Q: The target is the AbiEi antitoxin, a transcriptional regulator from a type IV toxin-antitoxin system.

Target sequence: MQLVTPNSGAHGKGSRSGFYRSAKSGEWERIARGLYFPEGALAADWDQLEASARRPEATICLVSALAYYDLTDVIPDALDVAIPRGTRAPASEGAIRWHRFDAGTFILEREDVVIPGSTQRIGIYTPERTIVDCFRLRADTGYEIPRDALKEWLRRGGKPAKLMKVAQALPRSTKPVRDALEILT

Starting minibinder: SREEIMKAILYYILAVYQERIADLQRQFIAAERRGDEAEADRLIQQMWEANQQKNEELKAVKEKYA

Predicted starting complex, target first:
């Protein structure tokens, strides 16, 4: 195994065989051939490049989106990426954690951003949708991460009415968000 | 604290690999401009491999401090 988990780490020097051992889909070669790096650009974010190339609907979510907005001190151990329910999660060779989100609300509060160091784009949820999603999925994220994010978001002038509107549009989200707001406001 | 030490190590790893990938990226841009496609392909592979090494090191640190 020559890629991420559980790949060997000794590739890229003399032999290309380990590099291509997991290139069964050919998606890596498509990623590489489509790359353009503007002069002076930041180091490219290769996990985001992989996610966007494998799925056009790829959307940064949960703890990874909180980290993007500087709403958490947690350093994610994988890039959290949402795709619509009903699509297969790709086999990932990077450190991507795929999440299946409801197709009917998938685009709610979704924006496009440029992937660091490149001209490619990827979706991301707004801070409001992200905080709501972390409360909804608190069995996975824990309560402390979205609570601390909400506290910081409020300190920056976040509007509770906007947050509640988003929460009301999503399943199982209204009560946990309202309860957290009542404690923090 | 243990958590503060872990975070410092993680940020250090991120900074090291960001600099390494940025350097390889500059070399790639130069190779592309001179039409050296073989070197450009090699540099793409090296950037991707550096990113995988970064991810492996981050994971190992998080497991150590779990």
């Amino acid at each position: 195994m020559q890629l991420v988990t559980p790949n060997s780490g000794a590739h890229g020097k003399g032999s290309r065989s380990g590099f291509y051992r997991s290139a069964k889909s050919g998606e890596w070669e498509r990623i590489a051939r489509g790359l353009y790096f503007p002069e002076g650009a930041l180091a490219a974010d290769w996990d985001q490049l992989e996610a966007s190339a494998r799925r056009p609907e790829a959307t940064i979510c949960l703890v990874s989106a909180l980290a993007y907005y500087d709403l958490t001190d947690v350093i994610p151990d994988a890039l959290d990426v949402a795709i619509p329910r009903g699509t297969r999660a790709p086999a990932s060779e990077g450190a991507i954690r795929w999440h299946r989100f409801d197709a009917g609300t998938f685009i709610l509060e979704r924006e496009d951003v440029v992937i660091p160091g490149s001209t490619q784009r990827i979706g991301i949820y707004t801070p409001e949708r992200t905080i709501v999603d972390c409360f909804r999925l608190r069995a996975d994220t824990g309560y402390e991460i979205p609570r601390d994010a909400l506290k910081e978001w409020l300190r920056r002038g976040g509007k509770p009415a906007k947050l509640m509107k988003v929460a009301q549009a999503l399943p199982r989200s209204t009560k946990p968000v309202r309860d957290a707001l009542e404690i923090l406001t | 604290s243990r958590e503060e030490i872990m975070k410092a190590i993680l940020y250090y790893i991120l900074a090291v690999y960001q600099e390494r990938i940025a350097d390889l990226q500059r070399q790639f841009i130069a190779a592309e401009r001179r039409g050296d496609e073989a070197e450009a392909d090699r540099l793409i592979q090296q950037m991707w491999e550096a990113n995988q090494q970064k991810n492996e090191e981050l994971k190992a640190v998080k497991e150590k401090y779990a």

A: All structures and binding changes here are computed, not measured.

Q: The first trial is A22V/I44R/N51D. Binder Ala22 touches target Ala43, Ile44 sits against target Trp28, Ala32, Phe37 and Trp46, and Asn51 touches target Trp46 and hydrogen-bonds to Asp47. Claim: the variant is predicted to bind better than the start. Agree or disagree?

A: Disagree; it is predicted to bind far worse, with no reliable placement on the target. Arg44 probably puts charge into a hydrophobic patch, and Asp51 may repel target Asp47. The start remains the working design.

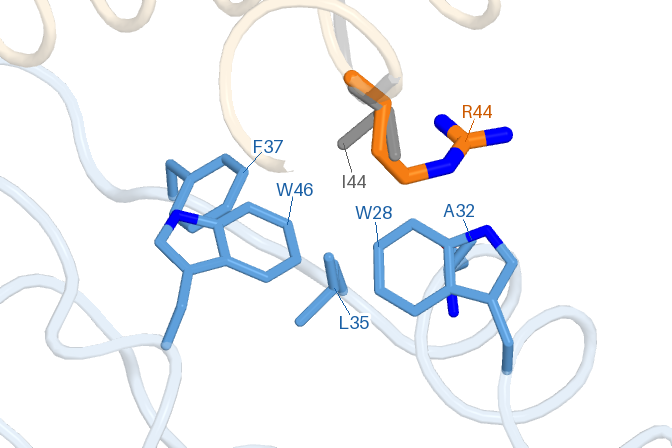
I44R by target Trp28, Phe37 and Trp46, with the old side chain gray, the new one orange and target residues blue. Only one of the repeated predictions is pictured each time, with dashes for its possible hydrogen bonds; some don't hold up in repeat predictions, and the text doesn't count them.

Q: Binder Arg33 forms a salt bridge with target Glu39, and Gln45 touches target Phe19. What does R33K/Q45K do to the complex's predicted strength?

A: Strengthens it. Lys33 keeps the salt bridge, while the binder shifts, bringing Lys45 against target Trp28 and taking binder Trp48 off Phe19. Lysine's long chain may suit the indole ring, though neither edit is tested alone. Both enter the working design.

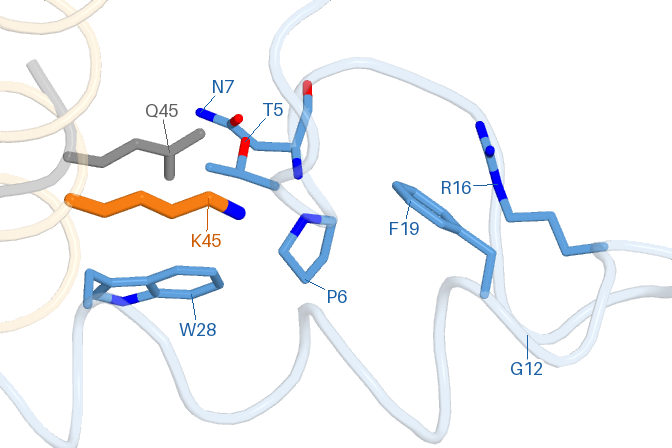
Q45K with target Phe19 and Trp28.

Q: Binder Ile44 contacts target Trp28, Phe37 and Trp46. Binder Lys62 hydrogen-bonds to the target's Ile75 backbone and touches Asp77. Does I44L/K62F raise, lower or preserve predicted binding?

A: Lowers it sharply, leaving no dependable pose, so both edits are dropped. Leucine is a conservative change, whereas phenylalanine can neither donate that hydrogen bond nor complement Asp77, making K62F the likelier cause.

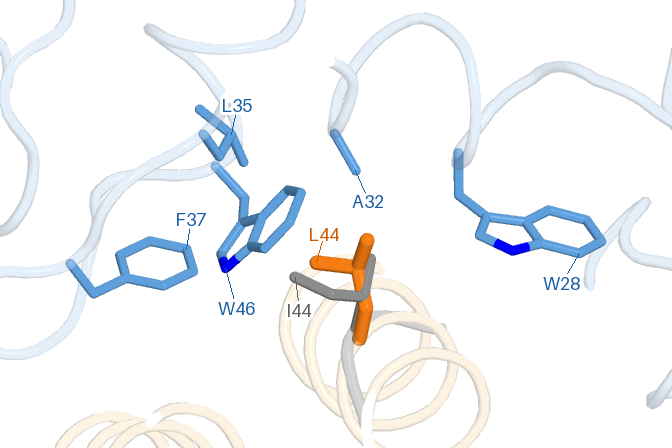
I44L among target Trp28, Phe37 and Trp46.

Q: Binder Lys33 pairs with target Glu39, and Asn51 meets target Trp46 and Asp47. Up, down or flat: predicted binding after K33E/N51Y?

A: Far down, and the binder's position becomes uncertain. Glu33 would face a like charge, and tyrosine may be too bulky to reproduce asparagine's hydrogen bond to Asp47. The working design stands.

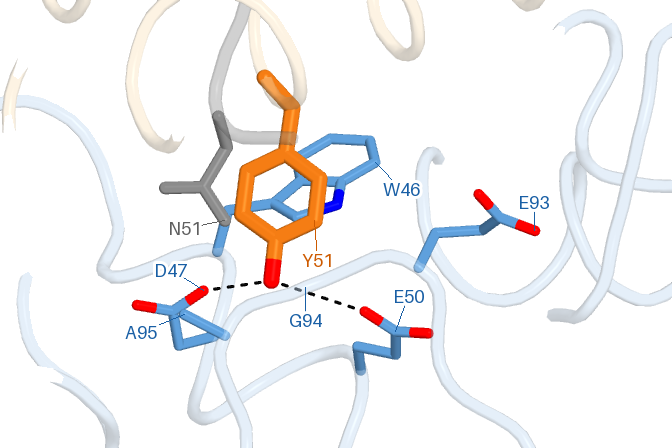
N51Y near target Trp46, Asp47 and Glu50.

Q: I21Y/K33E combines that charge reversal opposite target Glu39 with an edit at binder Ile21, which touches target Ala43. What is the predicted effect on binding?

A: Negative, strongly so. No credible complex emerges, and neither edit stays. Two poor results with K33E fit repulsion from Glu39, but each includes another edit, and here tyrosine could crowd Ala43.

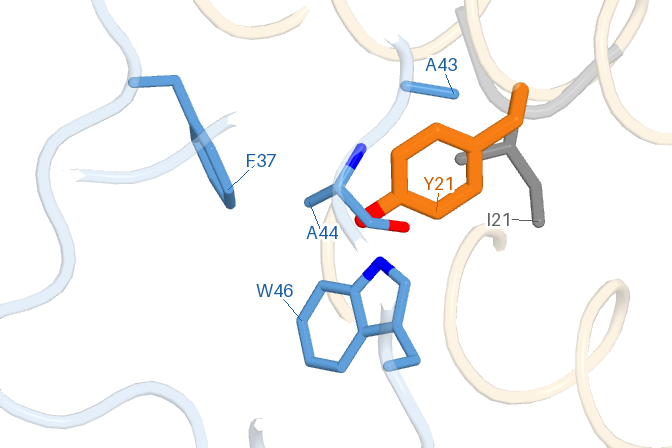
I21Y beside target Ala43, Ala44 and Trp46.

Q: Next is K7E/I21E/N55Q. Binder Lys7 grazes target Asp73 and Ile75, Ile21 meets target Ala43, and Asn55 hydrogen-bonds to target Asp47 and touches Ala95. Claim: predicted binding beats the working design. Agree?

A: Disagree; it is predicted to be far worse, without a settled pose, and is set aside. Glu7 could repel Asp73, Glu21 replaces a nonpolar contact with charge, and the longer Gln55 may misalign its hydrogen bond.

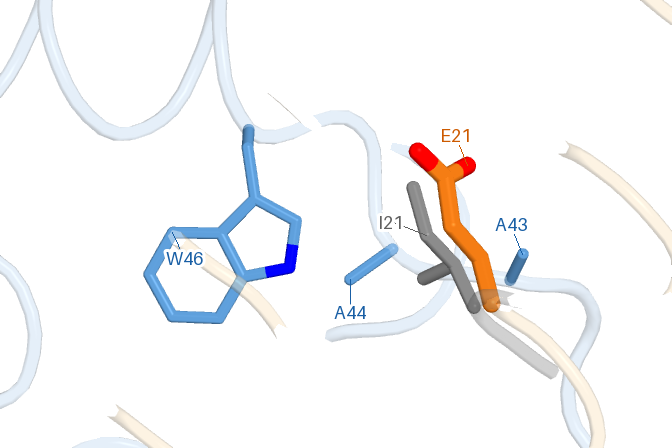
I21E with target Ala43, Ala44 and Trp46.

Q: Binder Leu14 brushes target Ile75. Binder Gln25 lies against target Phe37 and hydrogen-bonds to the backbone of Leu42 and Ala44. What does L14F/Q25E do to the modelled complex's strength?

A: Weakens it greatly, and its geometry becomes uncertain. Glutamate matches glutamine's shape but lacks its hydrogen-bond donor, which the target backbone may need. The larger Phe14 could also contribute. Neither is kept.

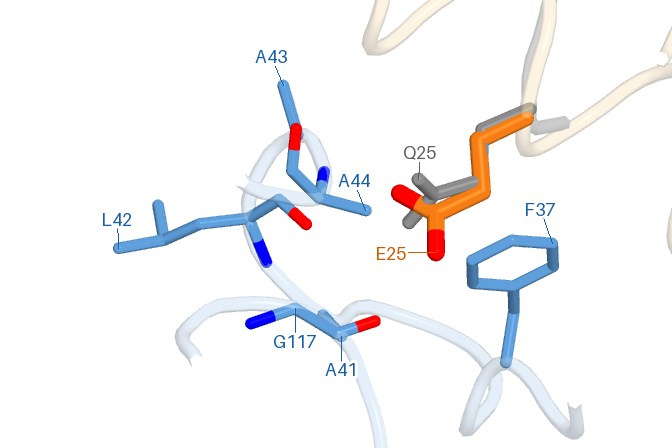
Q25E by target Phe37, Leu42 and Ala44.

Q: Binder Asn55 bonds to target Asp47, Lys62 bonds to the target's Ile75 backbone, and Glu56 has no steady partner. Does N55K/E56F/K62W raise, lower or preserve predicted binding?

A: Lowers it severely, with no trustworthy placement, so the working design holds. Two hydrogen-bonding side chains change together. Lys55 could attract Asp47 but may be too long, while Trp62 gives up the positive charge beside Asp77.

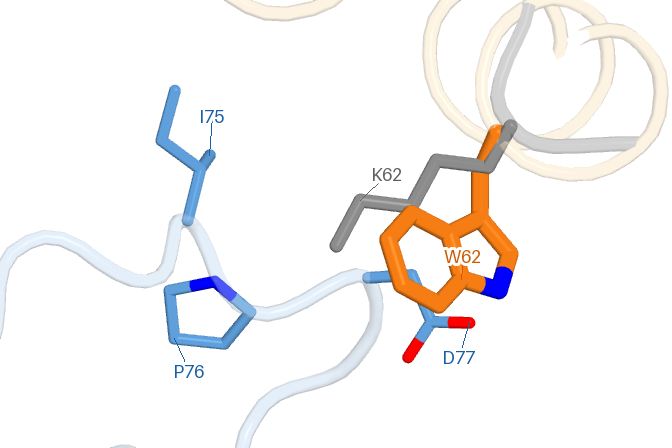
K62W next to target Ile75, Pro76 and Asp77.

Q: Binder Tyr11 touches target Ile75, Ile44 meets target Trp28, Phe37 and Trp46, and Leu58 has no regular contact. Up, down or flat: predicted binding after Y11R/I44L/L58M?

A: Up, and all three join the working design. In a shifted pose, Arg11 still touches Ile75, Leu44 keeps the three aromatic partners, and Met58 grazes target Ile75, Pro76 and Asp77. Arginine may suit that acidic loop, though the credit cannot be divided. Leu44 is tolerated here, which adds to the suspicion against K62F earlier.

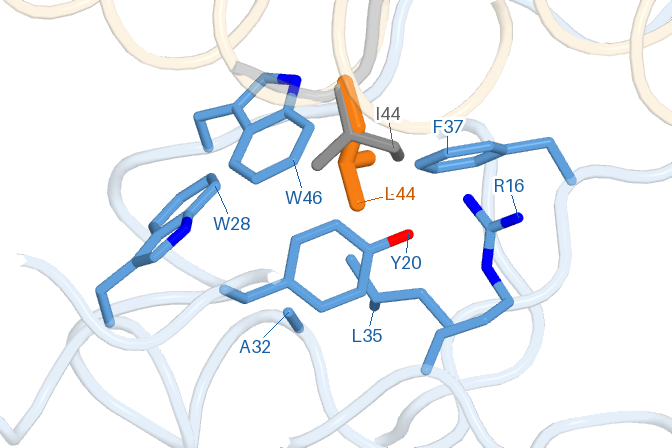
I44L with target Trp28, Ala32, Phe37 and Trp46.

Q: Binder Glu37 now skims target Thr5 and Pro6, and Lys62 rests against target Asp77. What is the predicted effect of E37N/K62G on binding?

A: Negative, by a wide margin, so both are discarded. Neither new residue holds a contact. The binder moves, its Lys7 and Arg11 leaving target Ile75 and its Ile21 leaving target Trp46. Like both aromatic replacements, glycine removes the charge at position 62, and it may also loosen the helix.

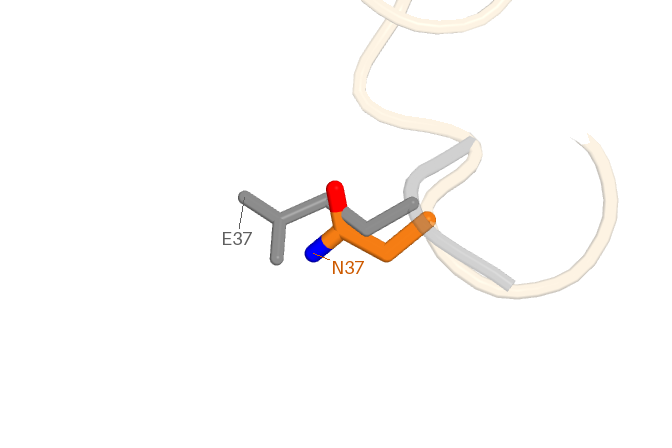
The E37N edit, with no target residue near enough to draw.

Q: Binder Phe28 contacts target Arg16 and Phe37, and Gln52 lightly meets target Glu50. Claim: F28Y/Q52L is predicted to bind better than the working design. Agree?

A: Agree, and it becomes the working design. Tyr28 retains Phe37 but not Arg16, and Leu52 reaches target Ala23 and Glu93. As the pose adjusts, binder Trp48 gains target Ile31, Glu50 and Glu93. The broader packing around Trp48 and Leu52 plausibly explains the gain, though either edit could drive it.

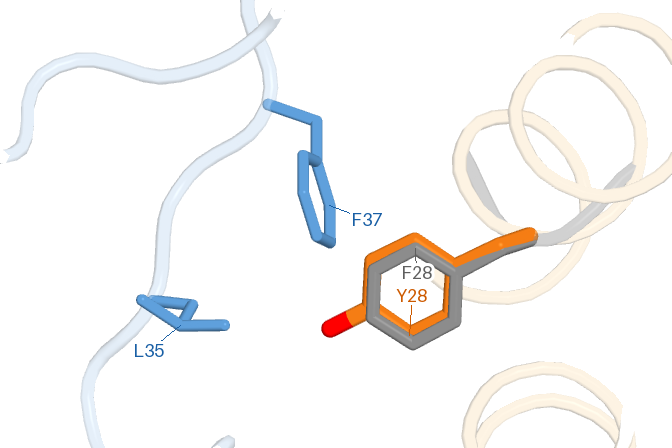
F28Y beside target Leu35 and Phe37.

Q: Binder Leu14 is at the edge of target Ile75, Tyr17 has no steady contact, and Leu52 touches target Ala23 and Glu93. What does L14Y/Y17F/L52V do to the complex's predicted strength?

A: Weakens it greatly, so none is adopted. The pose changes and no new residue holds a contact. Binder Gln25 gains target Ala43, but Trp48 loses target Glu50 and Glu93. Valine may be too short to replace leucine, and a ring at position 14 again accompanies a loss.

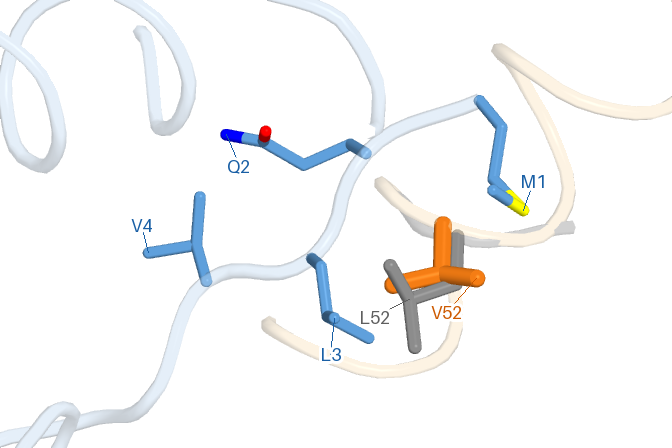
L52V with target Met1, Gln2, Leu3 and Val4.

Q: Binder Leu10 lies against target Ile75, while Glu57 has no stable partner. Does L10H/E57W raise, lower or preserve predicted binding?

A: Lowers it steeply, with no convincing pose, and both are rejected. Polar histidine is probably a poorer match for Ile75 than leucine. The contacts say nothing about Trp57's part.

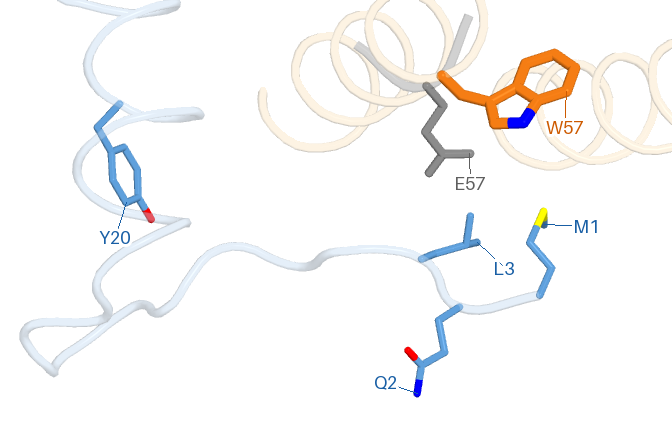
E57W with target Met1, Gln2, Leu3 and Tyr20.

Q: Binder Arg11 touches target Ile75, and Glu56 grazes target Tyr20. Up, down or flat: predicted binding after R11Q/E56M?

A: Down, though less drastically, and the working design is unchanged. Gln11 still touches Ile75, Met56 has no lasting contact, and a shift takes binder Trp48 and Leu52 off target Glu93. Losing positive charge near the acidic loop may matter, but the contacts don't explain the shift.

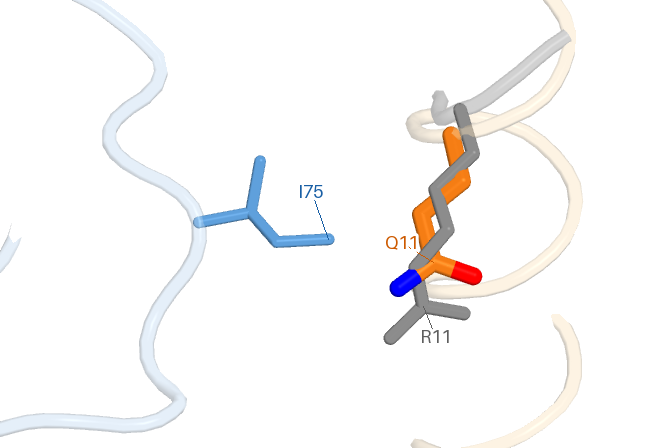
R11Q beside target Ile75.

Q: Binder Leu10 meets target Ile75, and Met47 rests on target Trp46. What is the predicted effect of L10V/M47T on binding?

A: Negative, heavily, with no reliable pose, so neither is retained. Both new side chains are shorter and beta-branched, so they may fall short of their partners and suit the helices less well.

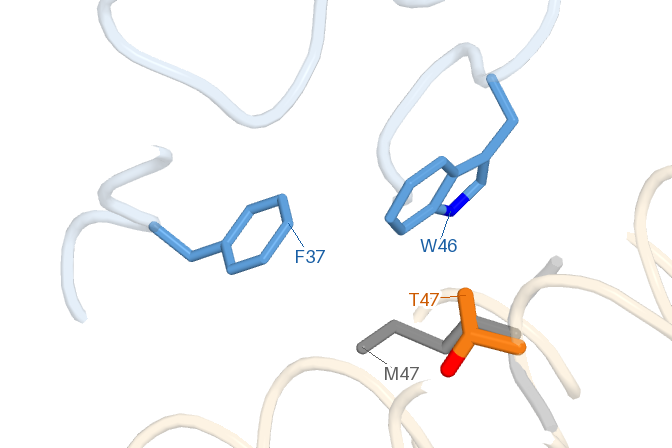
M47T near target Phe37 and Trp46.

Q: Which design is best overall?

A: The one carrying Y11R/F28Y/R33K/I44L/Q45K/Q52L/L58M. It is predicted to bind far better than the start, with a confidently modelled interface.

Final sequence: SREEIMKAILRYILAVYQERIADLQRQYIAAEKRGDEAEADRLLKQMWEANLQKNEEMKAVKEKYA

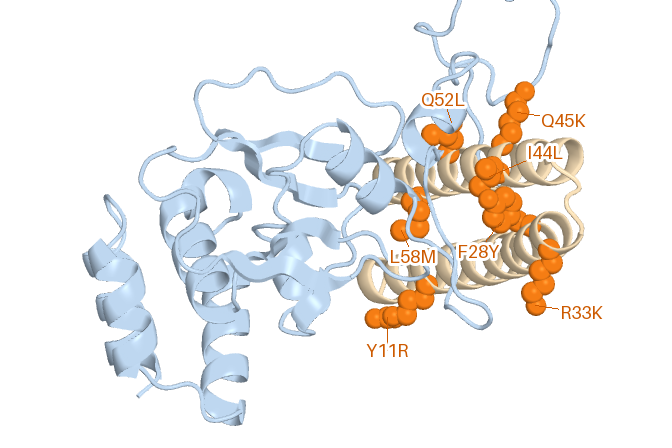
The final complex, target pale blue and binder pale orange, with side chains that differ from the start as orange spheres.

Q: What does this target want from a binder?

A: The predictions favor hydrophobic cover for target Trp28, Phe37 and Trp46, supplied by binder Tyr28, Ile29, Leu44, Met47 and Trp48, with Lys45 alongside and Leu52 extending to target Ala23 and Glu93. They also favor aliphatic contacts from binder Leu10 to target Ile75, and from Ile21 and Ala22 to target Ala43.

Around these, they favor neutral amides at binder Gln25, for the target's Leu42 and Ala44 backbone, and at Asn51 and Asn55, for target Asp47. Positive side chains suit the acidic edges: binder Lys33 for target Glu39, Lys54 for Asp47, and Arg11 and Lys62 for the loop holding Ile75 and Asp77.

Because every trial combines edits, the warnings are inferences. The predictions argue against acids facing target acids, charge at binder position 21 or 44, rings at 14, shorter side chains at 10, 47 or 52, and giving up Lys62 or the hydrogen-bonding amides.